The target is an SH3 domain-containing protein from Bauldia: MIRSATIAALMVAGLAVPALADQTRTAVTDGLFVNIRSGPGMKYEPICLAWPNVRFEVETCDGNWCLAHYLQSEGWMSRKHIVFQD

The starting binder is an antibody Fv: VH: QVQLVQSGAEVKKPGASVKVSCRASGYTFTDYSISWVRQAPGQGLEWMGWINPESGEADYSQKLQGRVTMTTDTSTNTVYMELRTLQSDDTAVYYCARSDKRRRKGQPFHPFDVWGQGTTVTVSS VL: DVVMTQSPLSLPVTLGQPASISCRSSQSLFDDDVGTGLNWFQQGPGQSPRRLIYKVSNRASGVPDRFSGSGSGTDFTLKISRVEAEDVGVYYCMQLLHSPLTFGGGTKVEIK

A model of the two together, with the target as the first chain:
Amino acid sequence: MIRSATIAALMVAGLAVPALADQTRTAVTDGLFVNIRSGPGMKYEPICLAWPNVRFEVETCDGNWCLAHYLQSEGWMSRKHIVFQD
Amino acid sequence: QVQLVQSGAEVKKPGASVKVSCRASGYTFTDYSISWVRQAPGQGLEWMGWINPESGEADYSQKLQGRVTMTTDTSTNTVYMELRTLQSDDTAVYYCARSDKRRRKGQPFHPFDVWGQGTTVTVSS
Amino acid sequence: DVVMTQSPLSLPVTLGQPASISCRSSQSLFDDDVGTGLNWFQQGPGQSPRRLIYKVSNRASGVPDRFSGSGSGTDFTLKISRVEAEDVGVYYCMQLLHSPLTFGGGTKVEIK
């Protein structure tokens, strides 16, 4: 407990944080075409179209919208079209 | 000038494999997905699956899972569809068709907007 | 799988007269994010399919205004206001919302 807490504090203070590789969750589209939008909401324009059952990474969700990283693009997808694979 | 040009007709025996090509021209190859759709003689259209040429990612209809493989060659702007363990009911015309992946501002997405000319595959003993 | 049912299967029509083709889906084709995924294709004799209508009612580029689409939910219609000789062929509806993508069985339009 003390060693783990001390190590965590020293690692955060003294080292680059490799936890960046763990900040995303793998997800798939739930079997239909899904818009990837420029922002979290219907008011934001679609910028890319994801096909059914494609794999992507989710960085965070803001209510009903998740920030997805698909290929070399990023954008917002409706949470109802997301199936997390964890 | 946007075109999908497919390879020629094939005659195969049951149990063989077939590999059909679909060569794209006149557009940015990696901006569009390619679907394969087949049509048995006198019958309707059946979706087989799709591939993303940018990543090589593909997904197949569950009916054909395990028998179909789709691949790409970005150096020649070509998609391939291979169907293995052919049966007589695989006799069909096979089409490739492109679908928009990326949106230009203010324009809708256009799935299945350009089709290849079709490739007849006949499976007979 | 979403079943797409077209009627009629065969539609003989007199030149210059209207034609109407029905398409019904076993599930709703509406989604509040992507809209209604109902499309129509036309296939002339010996030809590849050609996209005719997308998202229920939008004509694809180069499609004459005598073609129109309508409907919602599970019930859709393609209309040709005045059939011309070049309109002969098989018409397919297709749903583009649920995997796997599925087509209707086709409606053959022919001149009587």

At the site, the heavy-chain loops meet target P46 through R55, with several side chains gathered around target W51. The light-chain loops reach target G31 through N35 and the basic residues R37 and K80. Numbering runs sequentially along each chain rather than by an antibody scheme. All structures and binding outcomes here are computed estimates, and none has been measured. Each round edits the working design, the best one so far.

Would a variant with heavy-chain D100V and light-chain V34L outcompete the working design for the target?

Prediction: No, it would plausibly lose by a wide margin. Heavy-chain D100 has no stable target contact, while light-chain V34 rests against target V34. The variant cannot be placed reliably on the target, so neither edit can be singled out.

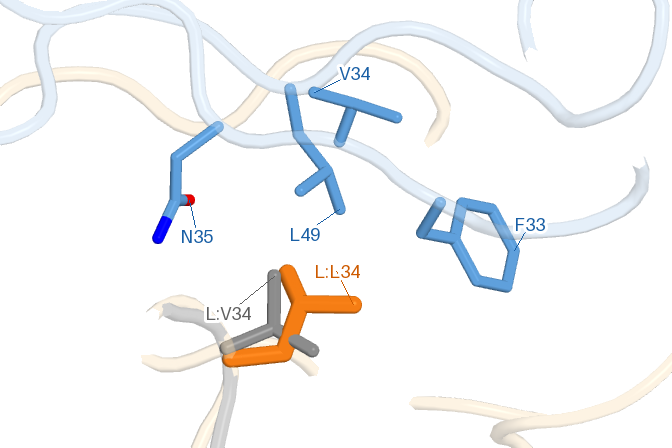
Light-chain V34L near target F33, V34, N35 and L49, with the old side chain gray, the new one orange and target residues blue. Here and below, any dashes link polar atoms that lie close in one sampled model; a bond that most other predictions lack is treated as absent in the text.

Is complex formation favoured or disfavoured by heavy-chain E54R?

Prediction: Strongly disfavoured. The glutamate only grazes target L71 and Q72, yet arginine leaves the model without a convincing pose. Charge reversal may matter, but these faint contacts do not explain the loss.

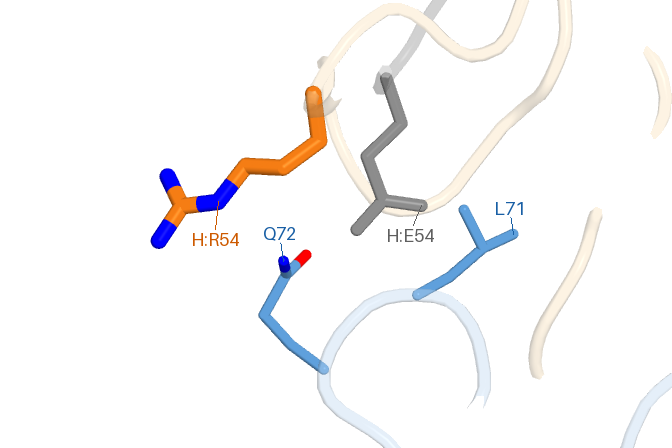
Heavy-chain E54R near target L71 and Q72.

Would a variant with light-chain V34W and L96F bind less well than the working design?

Prediction: No, about as well, and the working design stays. The tryptophan trades target V34 for N35 and L49, and the phenylalanine keeps target F33 while reaching L49 and W51. Heavy-chain S99 and F112 lose target W51, however, which may cancel the added packing.

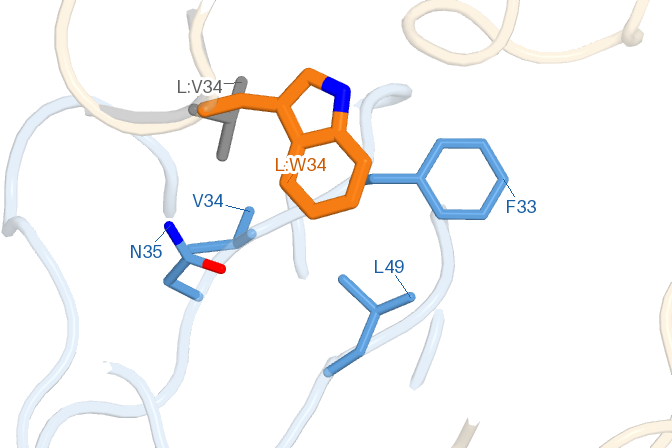
Light-chain V34W near target F33, V34, N35 and L49.

Could heavy-chain S33L and W50M give the binder a tighter hold?

Prediction: No, a looser one. Both new side chains still touch target W51, but leucine cannot make the serine's hydrogen bond to it, and methionine misses target V54, which the broad tryptophan ring reaches. Either loss could contribute.

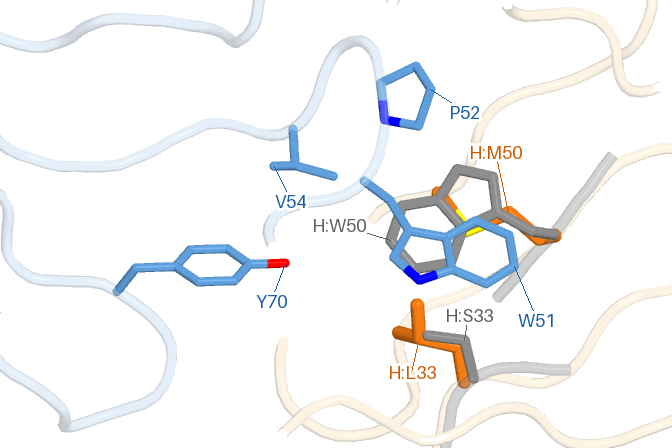
Heavy-chain S33L and W50M near target W51, P52, V54 and Y70.

Would heavy-chain K101D and light-chain L97V hurt how the binder sticks?

Prediction: No, they should help, and both carry forward. The aspartate keeps the lysine's backbone hydrogen bond to target L49 and adds packing and a hydrogen bond with target W51, whose ring NH suits a carboxylate. Light-chain position 97 only brushes target G31 through F33 either way. The aspartate looks the likelier contributor, though the pairing leaves that open.

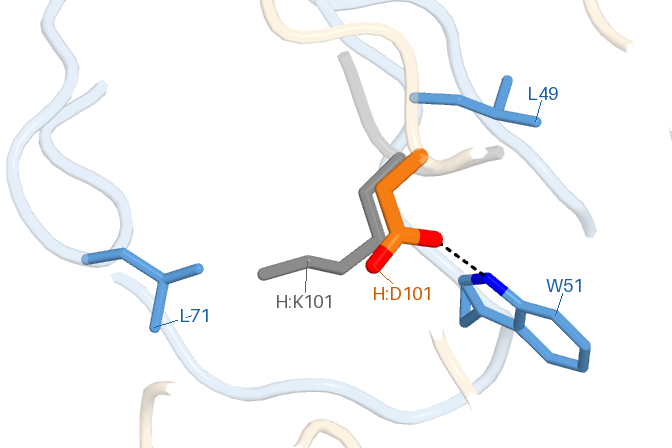
Heavy-chain K101D near target L49, W51 and L71.

Is the light-chain V97I version a better binder than the working design?

Prediction: Yes, it is the better binder, and the edit is kept. Position 97 goes from marginal contact to a backbone hydrogen bond with target F33, and heavy-chain R103 regains a backbone bond to target I47 lost in the previous round. Since the new bond uses main-chain atoms, isoleucine probably helps by positioning the loop.

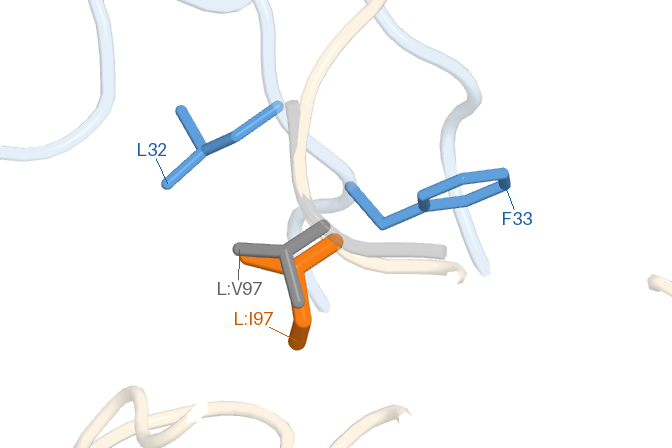
Light-chain V97I near target L32 and F33.

Would a variant with heavy-chain S99T and light-chain S99R outcompete the working design?

Prediction: No, it would plausibly fall far behind. The threonine still touches target W51, and the arginine keeps the contacts with target G31 and P52 while reaching N53. Heavy-chain D59 loses its hydrogen bond to target N53, and heavy-chain F112 leaves target W51. The larger side chains may be crowding their neighbours.

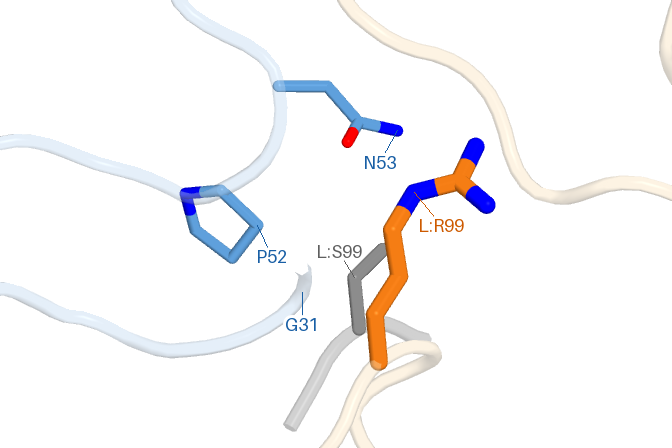
Light-chain S99R near target G31, P52 and N53.

Is complex formation favoured or disfavoured by heavy-chain E57V with light-chain H98R?

Prediction: Favoured, and both join the working design. The glutamate's contacts with target V54 and the R55 backbone give way to valine packing on target L71, a good nonpolar match. Nearby, heavy-chain N52 and S55 also settle against target L71, and heavy-chain E54 against target Q72. The arginine lies against target L32, which histidine only skims. Either edit could be responsible.

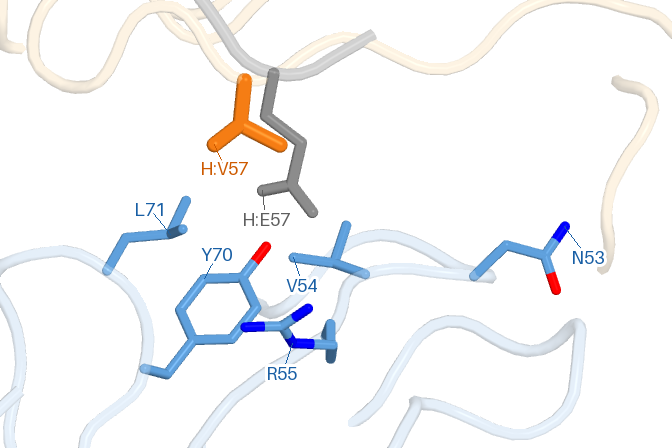
Heavy-chain E57V near target V54, R55, Y70 and L71.

Would the heavy-chain S33Y variant bind less well than the working design?

Prediction: Yes, less well. Tyrosine keeps the serine's packing on target W51 and adds a hydrogen bond to target Y70, but heavy-chain N52, E54 and V57 lose their contacts with target L71 and Q72. The ring plausibly pushes that neighbouring loop away.

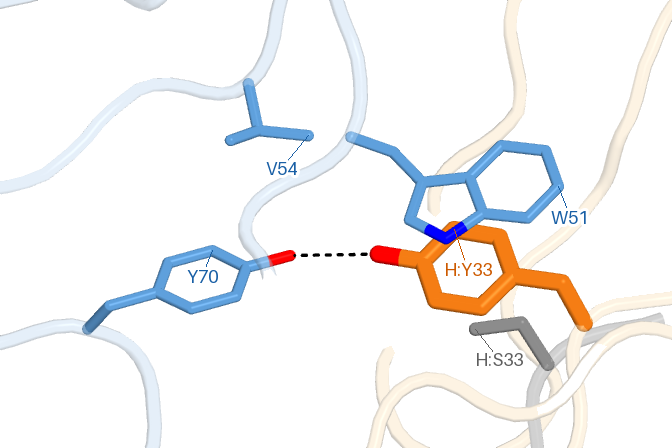
Heavy-chain S33Y near target W51, V54 and Y70.

Could light-chain I97V and L101P give the binder a tighter hold?

Prediction: No, a much looser one. With valine, the backbone bond at position 97 shifts from target F33 to L32. Proline also meets target L32, abandoning the leucine's packing on target F33 and W51. The loop appears to slip out of register, though each edit's share is unknown.

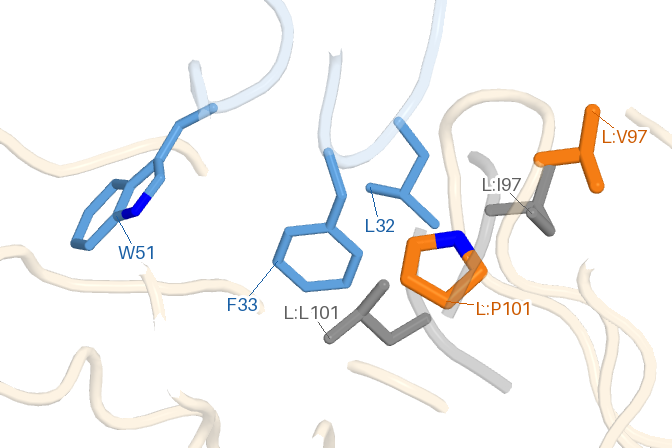
Light-chain I97V and L101P near target L32, F33 and W51.

Would heavy-chain D101T and light-chain I97L hurt how the binder sticks?

Prediction: Yes, badly. Threonine retains the backbone bond to target L49 but drops the hydrogen bond to target W51, and light-chain L101 leaves that ring too. The new leucine keeps the bond to target F33 and adds packing on target L32. Weakened contact with target W51 is one likely cause.

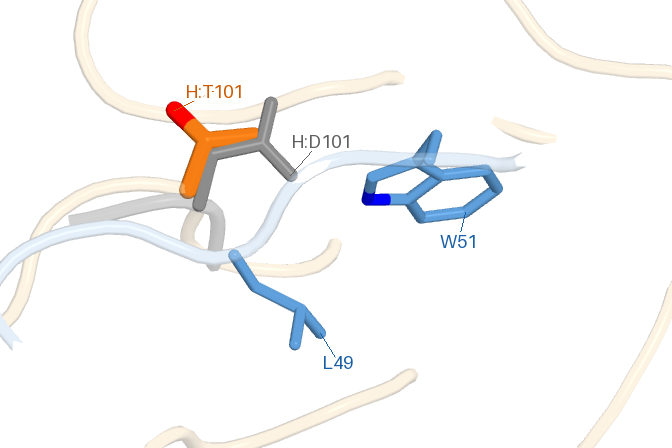
Heavy-chain D101T near target L49 and W51.

Is the version with heavy-chain R102A and light-chain R98I a better binder?

Prediction: No, it is a far poorer one. Heavy-chain position 102 hardly meets the target in either form, and the isoleucine keeps target L32 while adding G31. The losses lie elsewhere, including the heavy-chain R103 bond to target I47 and heavy-chain F109 packing on target P46. Perhaps the long heavy-chain loop changes shape.

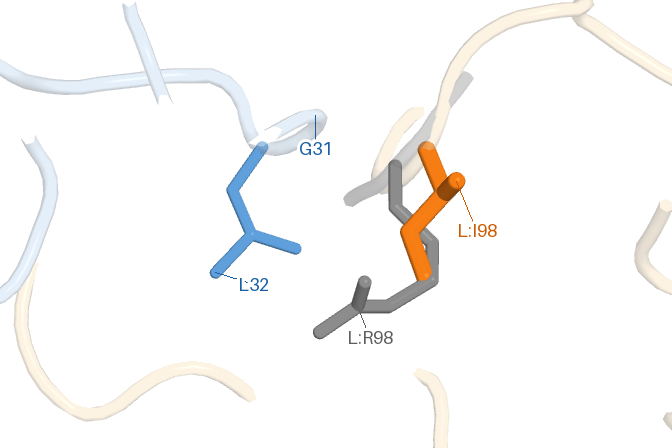
Light-chain R98I near target G31 and L32.

Would a variant with heavy-chain R103N and F109N outcompete the working design?

Prediction: No, it would plausibly lose heavily. The arginine packs on target I47 and bonds to its backbone, while the phenylalanine covers target P46 through L49. Asparagine scarcely reaches the target at 103 and has no lasting contact at 109. Short polar side chains seem ill suited to this largely nonpolar stretch.

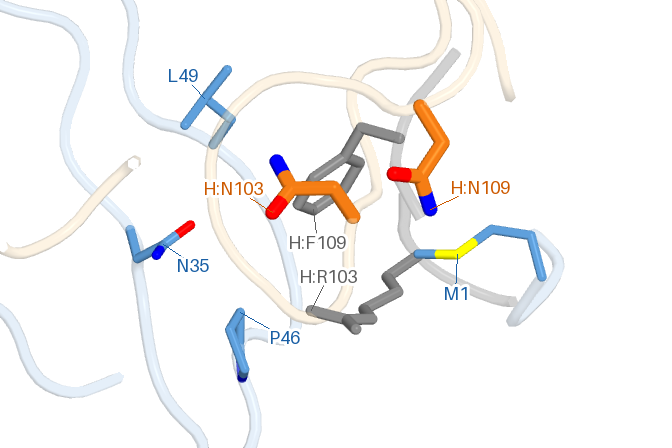
Heavy-chain R103N and F109N near target N35, P46 and L49, with the old binder laid onto the new pose.

Is complex formation favoured or disfavoured by heavy-chain N52P with light-chain D32P?

Prediction: Disfavoured. Heavy-chain position 52 loses target L71, as do heavy-chain S55 and V57, although heavy-chain E54 picks it up. The light-chain proline gives up a salt bridge to target K80 and merely brushes target M42. Proline also restricts the backbone, so either loop may be distorted.

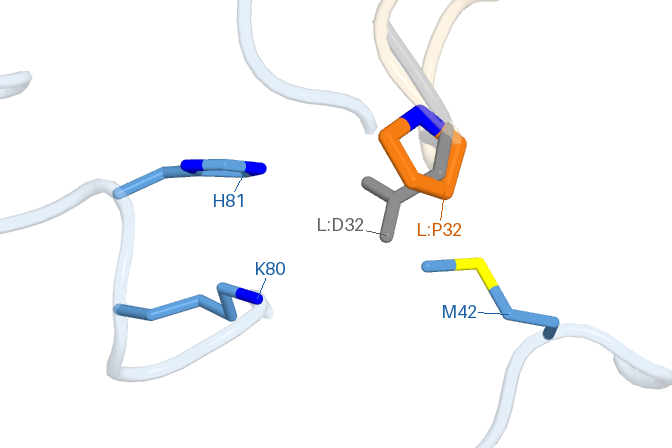
Light-chain D32P near target M42, K80 and H81.

Would a variant with light-chain D32E and D33E bind less well than the working design?

Prediction: Yes, less well, even though the salt bridges to target K80 and R37 survive. The glutamate at 33 packs on target M42 and H81 instead of N35, and keeps only part of the aspartate's hydrogen bonding with target N35 and R37. Side-chain length appears to matter alongside charge.

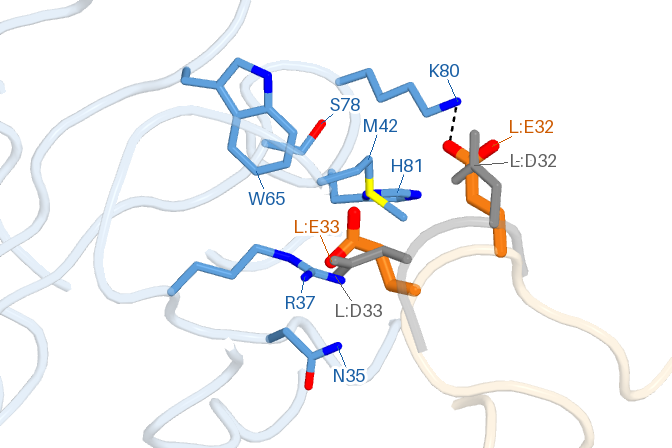
Light-chain D32E and D33E near target N35, R37, M42, K80 and H81.

Could heavy-chain D101Y give the binder a tighter hold?

Prediction: No, a looser one. Tyrosine preserves the backbone bond to target L49 and packs on target C48, but the hydrogen bond to target W51 disappears, along with light-chain L101 packing there. As a lone edit, it supports the inference that aspartate suits this position.

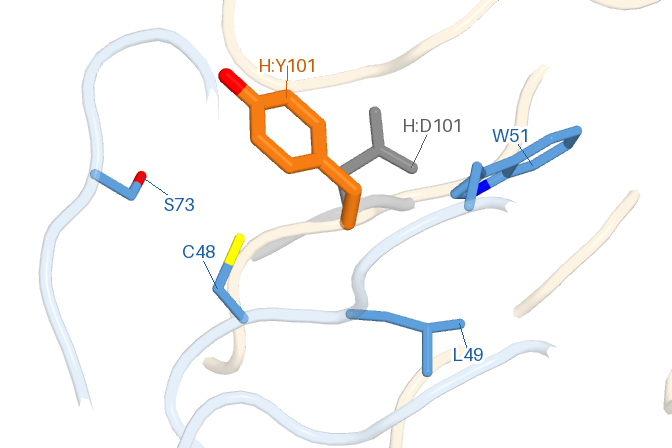
Heavy-chain D101Y near target C48, L49, W51 and S73.

Would heavy-chain S33F and light-chain D32L hurt how the binder sticks?

Prediction: Yes, severely. Phenylalanine still touches target W51, but heavy-chain D101 loses its bond to that residue and heavy-chain N52 leaves target L71, again suggesting crowding. The uncharged leucine cannot form the salt bridge to target K80. Both edits could contribute.

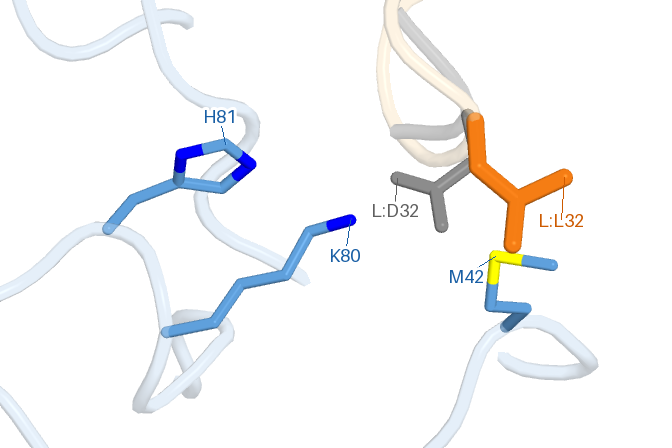
Light-chain D32L near target M42, K80 and H81.

Is the version with heavy-chain D101T and light-chain L96G a better binder?

Prediction: No, it is a much poorer one. This time threonine loses the bonds to both target L49 and W51. Glycine removes the side chain that rests on target F33 and may also loosen the loop.

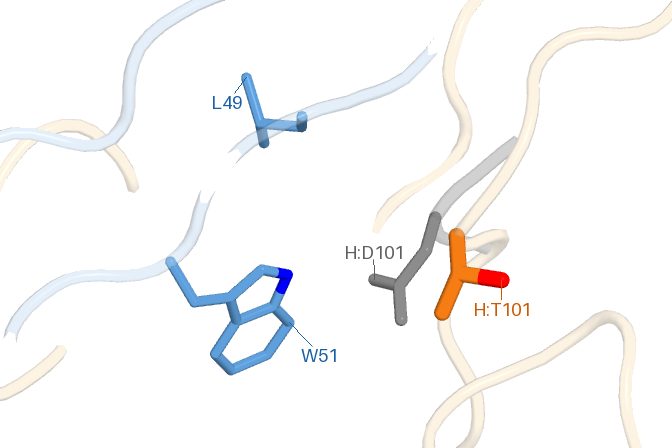
Heavy-chain D101T near target L49 and W51.

The best design carries heavy-chain E57V and K101D with light-chain L97I and H98R. It has a confidently modelled interface and is predicted to bind far better than the start.

Its sequence is: VH: QVQLVQSGAEVKKPGASVKVSCRASGYTFTDYSISWVRQAPGQGLEWMGWINPESGVADYSQKLQGRVTMTTDTSTNTVYMELRTLQSDDTAVYYCARSDDRRRKGQPFHPFDVWGQGTTVTVSS VL: DVVMTQSPLSLPVTLGQPASISCRSSQSLFDDDVGTGLNWFQQGPGQSPRRLIYKVSNRASGVPDRFSGSGSGTDFTLKISRVEAEDVGVYYCMQLIRSPLTFGGGTKVEIK

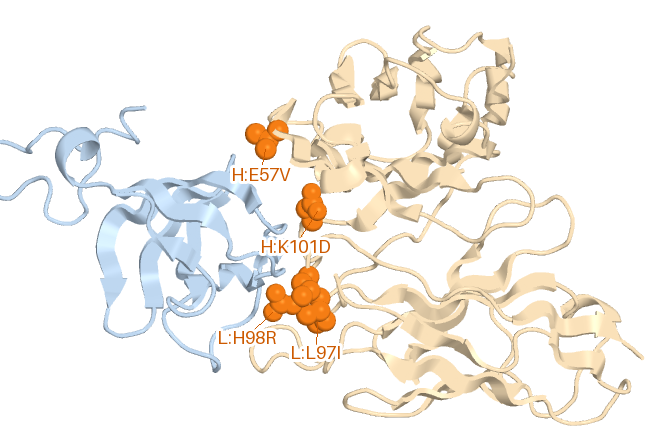
The whole final complex, with the target pale blue, the binder pale orange and side chains that differ from the start as orange spheres.

The predictions favour a binder that surrounds target W51, with a small serine at heavy-chain 33, tryptophan at heavy-chain 50, leucine at light-chain 101 and a hydrogen-bonding aspartate at heavy-chain 101. On the flanks, they favour heavy-chain R103 and F109 along target P46 through L49, and nonpolar heavy-chain V57 against target L71. Target L32 and F33 suit a hydrophobic side chain at light-chain 96, isoleucine at 97 and arginine at 98, while target K80 and R37 suit short acidic side chains at light-chain 32 and 33. Several of these preferences rest on paired edits and remain tentative.

The predictions argue against bulk at heavy-chain 33, arginine at heavy-chain 54, the tested loop prolines, and removing or lengthening the light-chain aspartates at 32 and 33. They also caution against counting a new contact as a gain before checking what the neighbouring loops give up.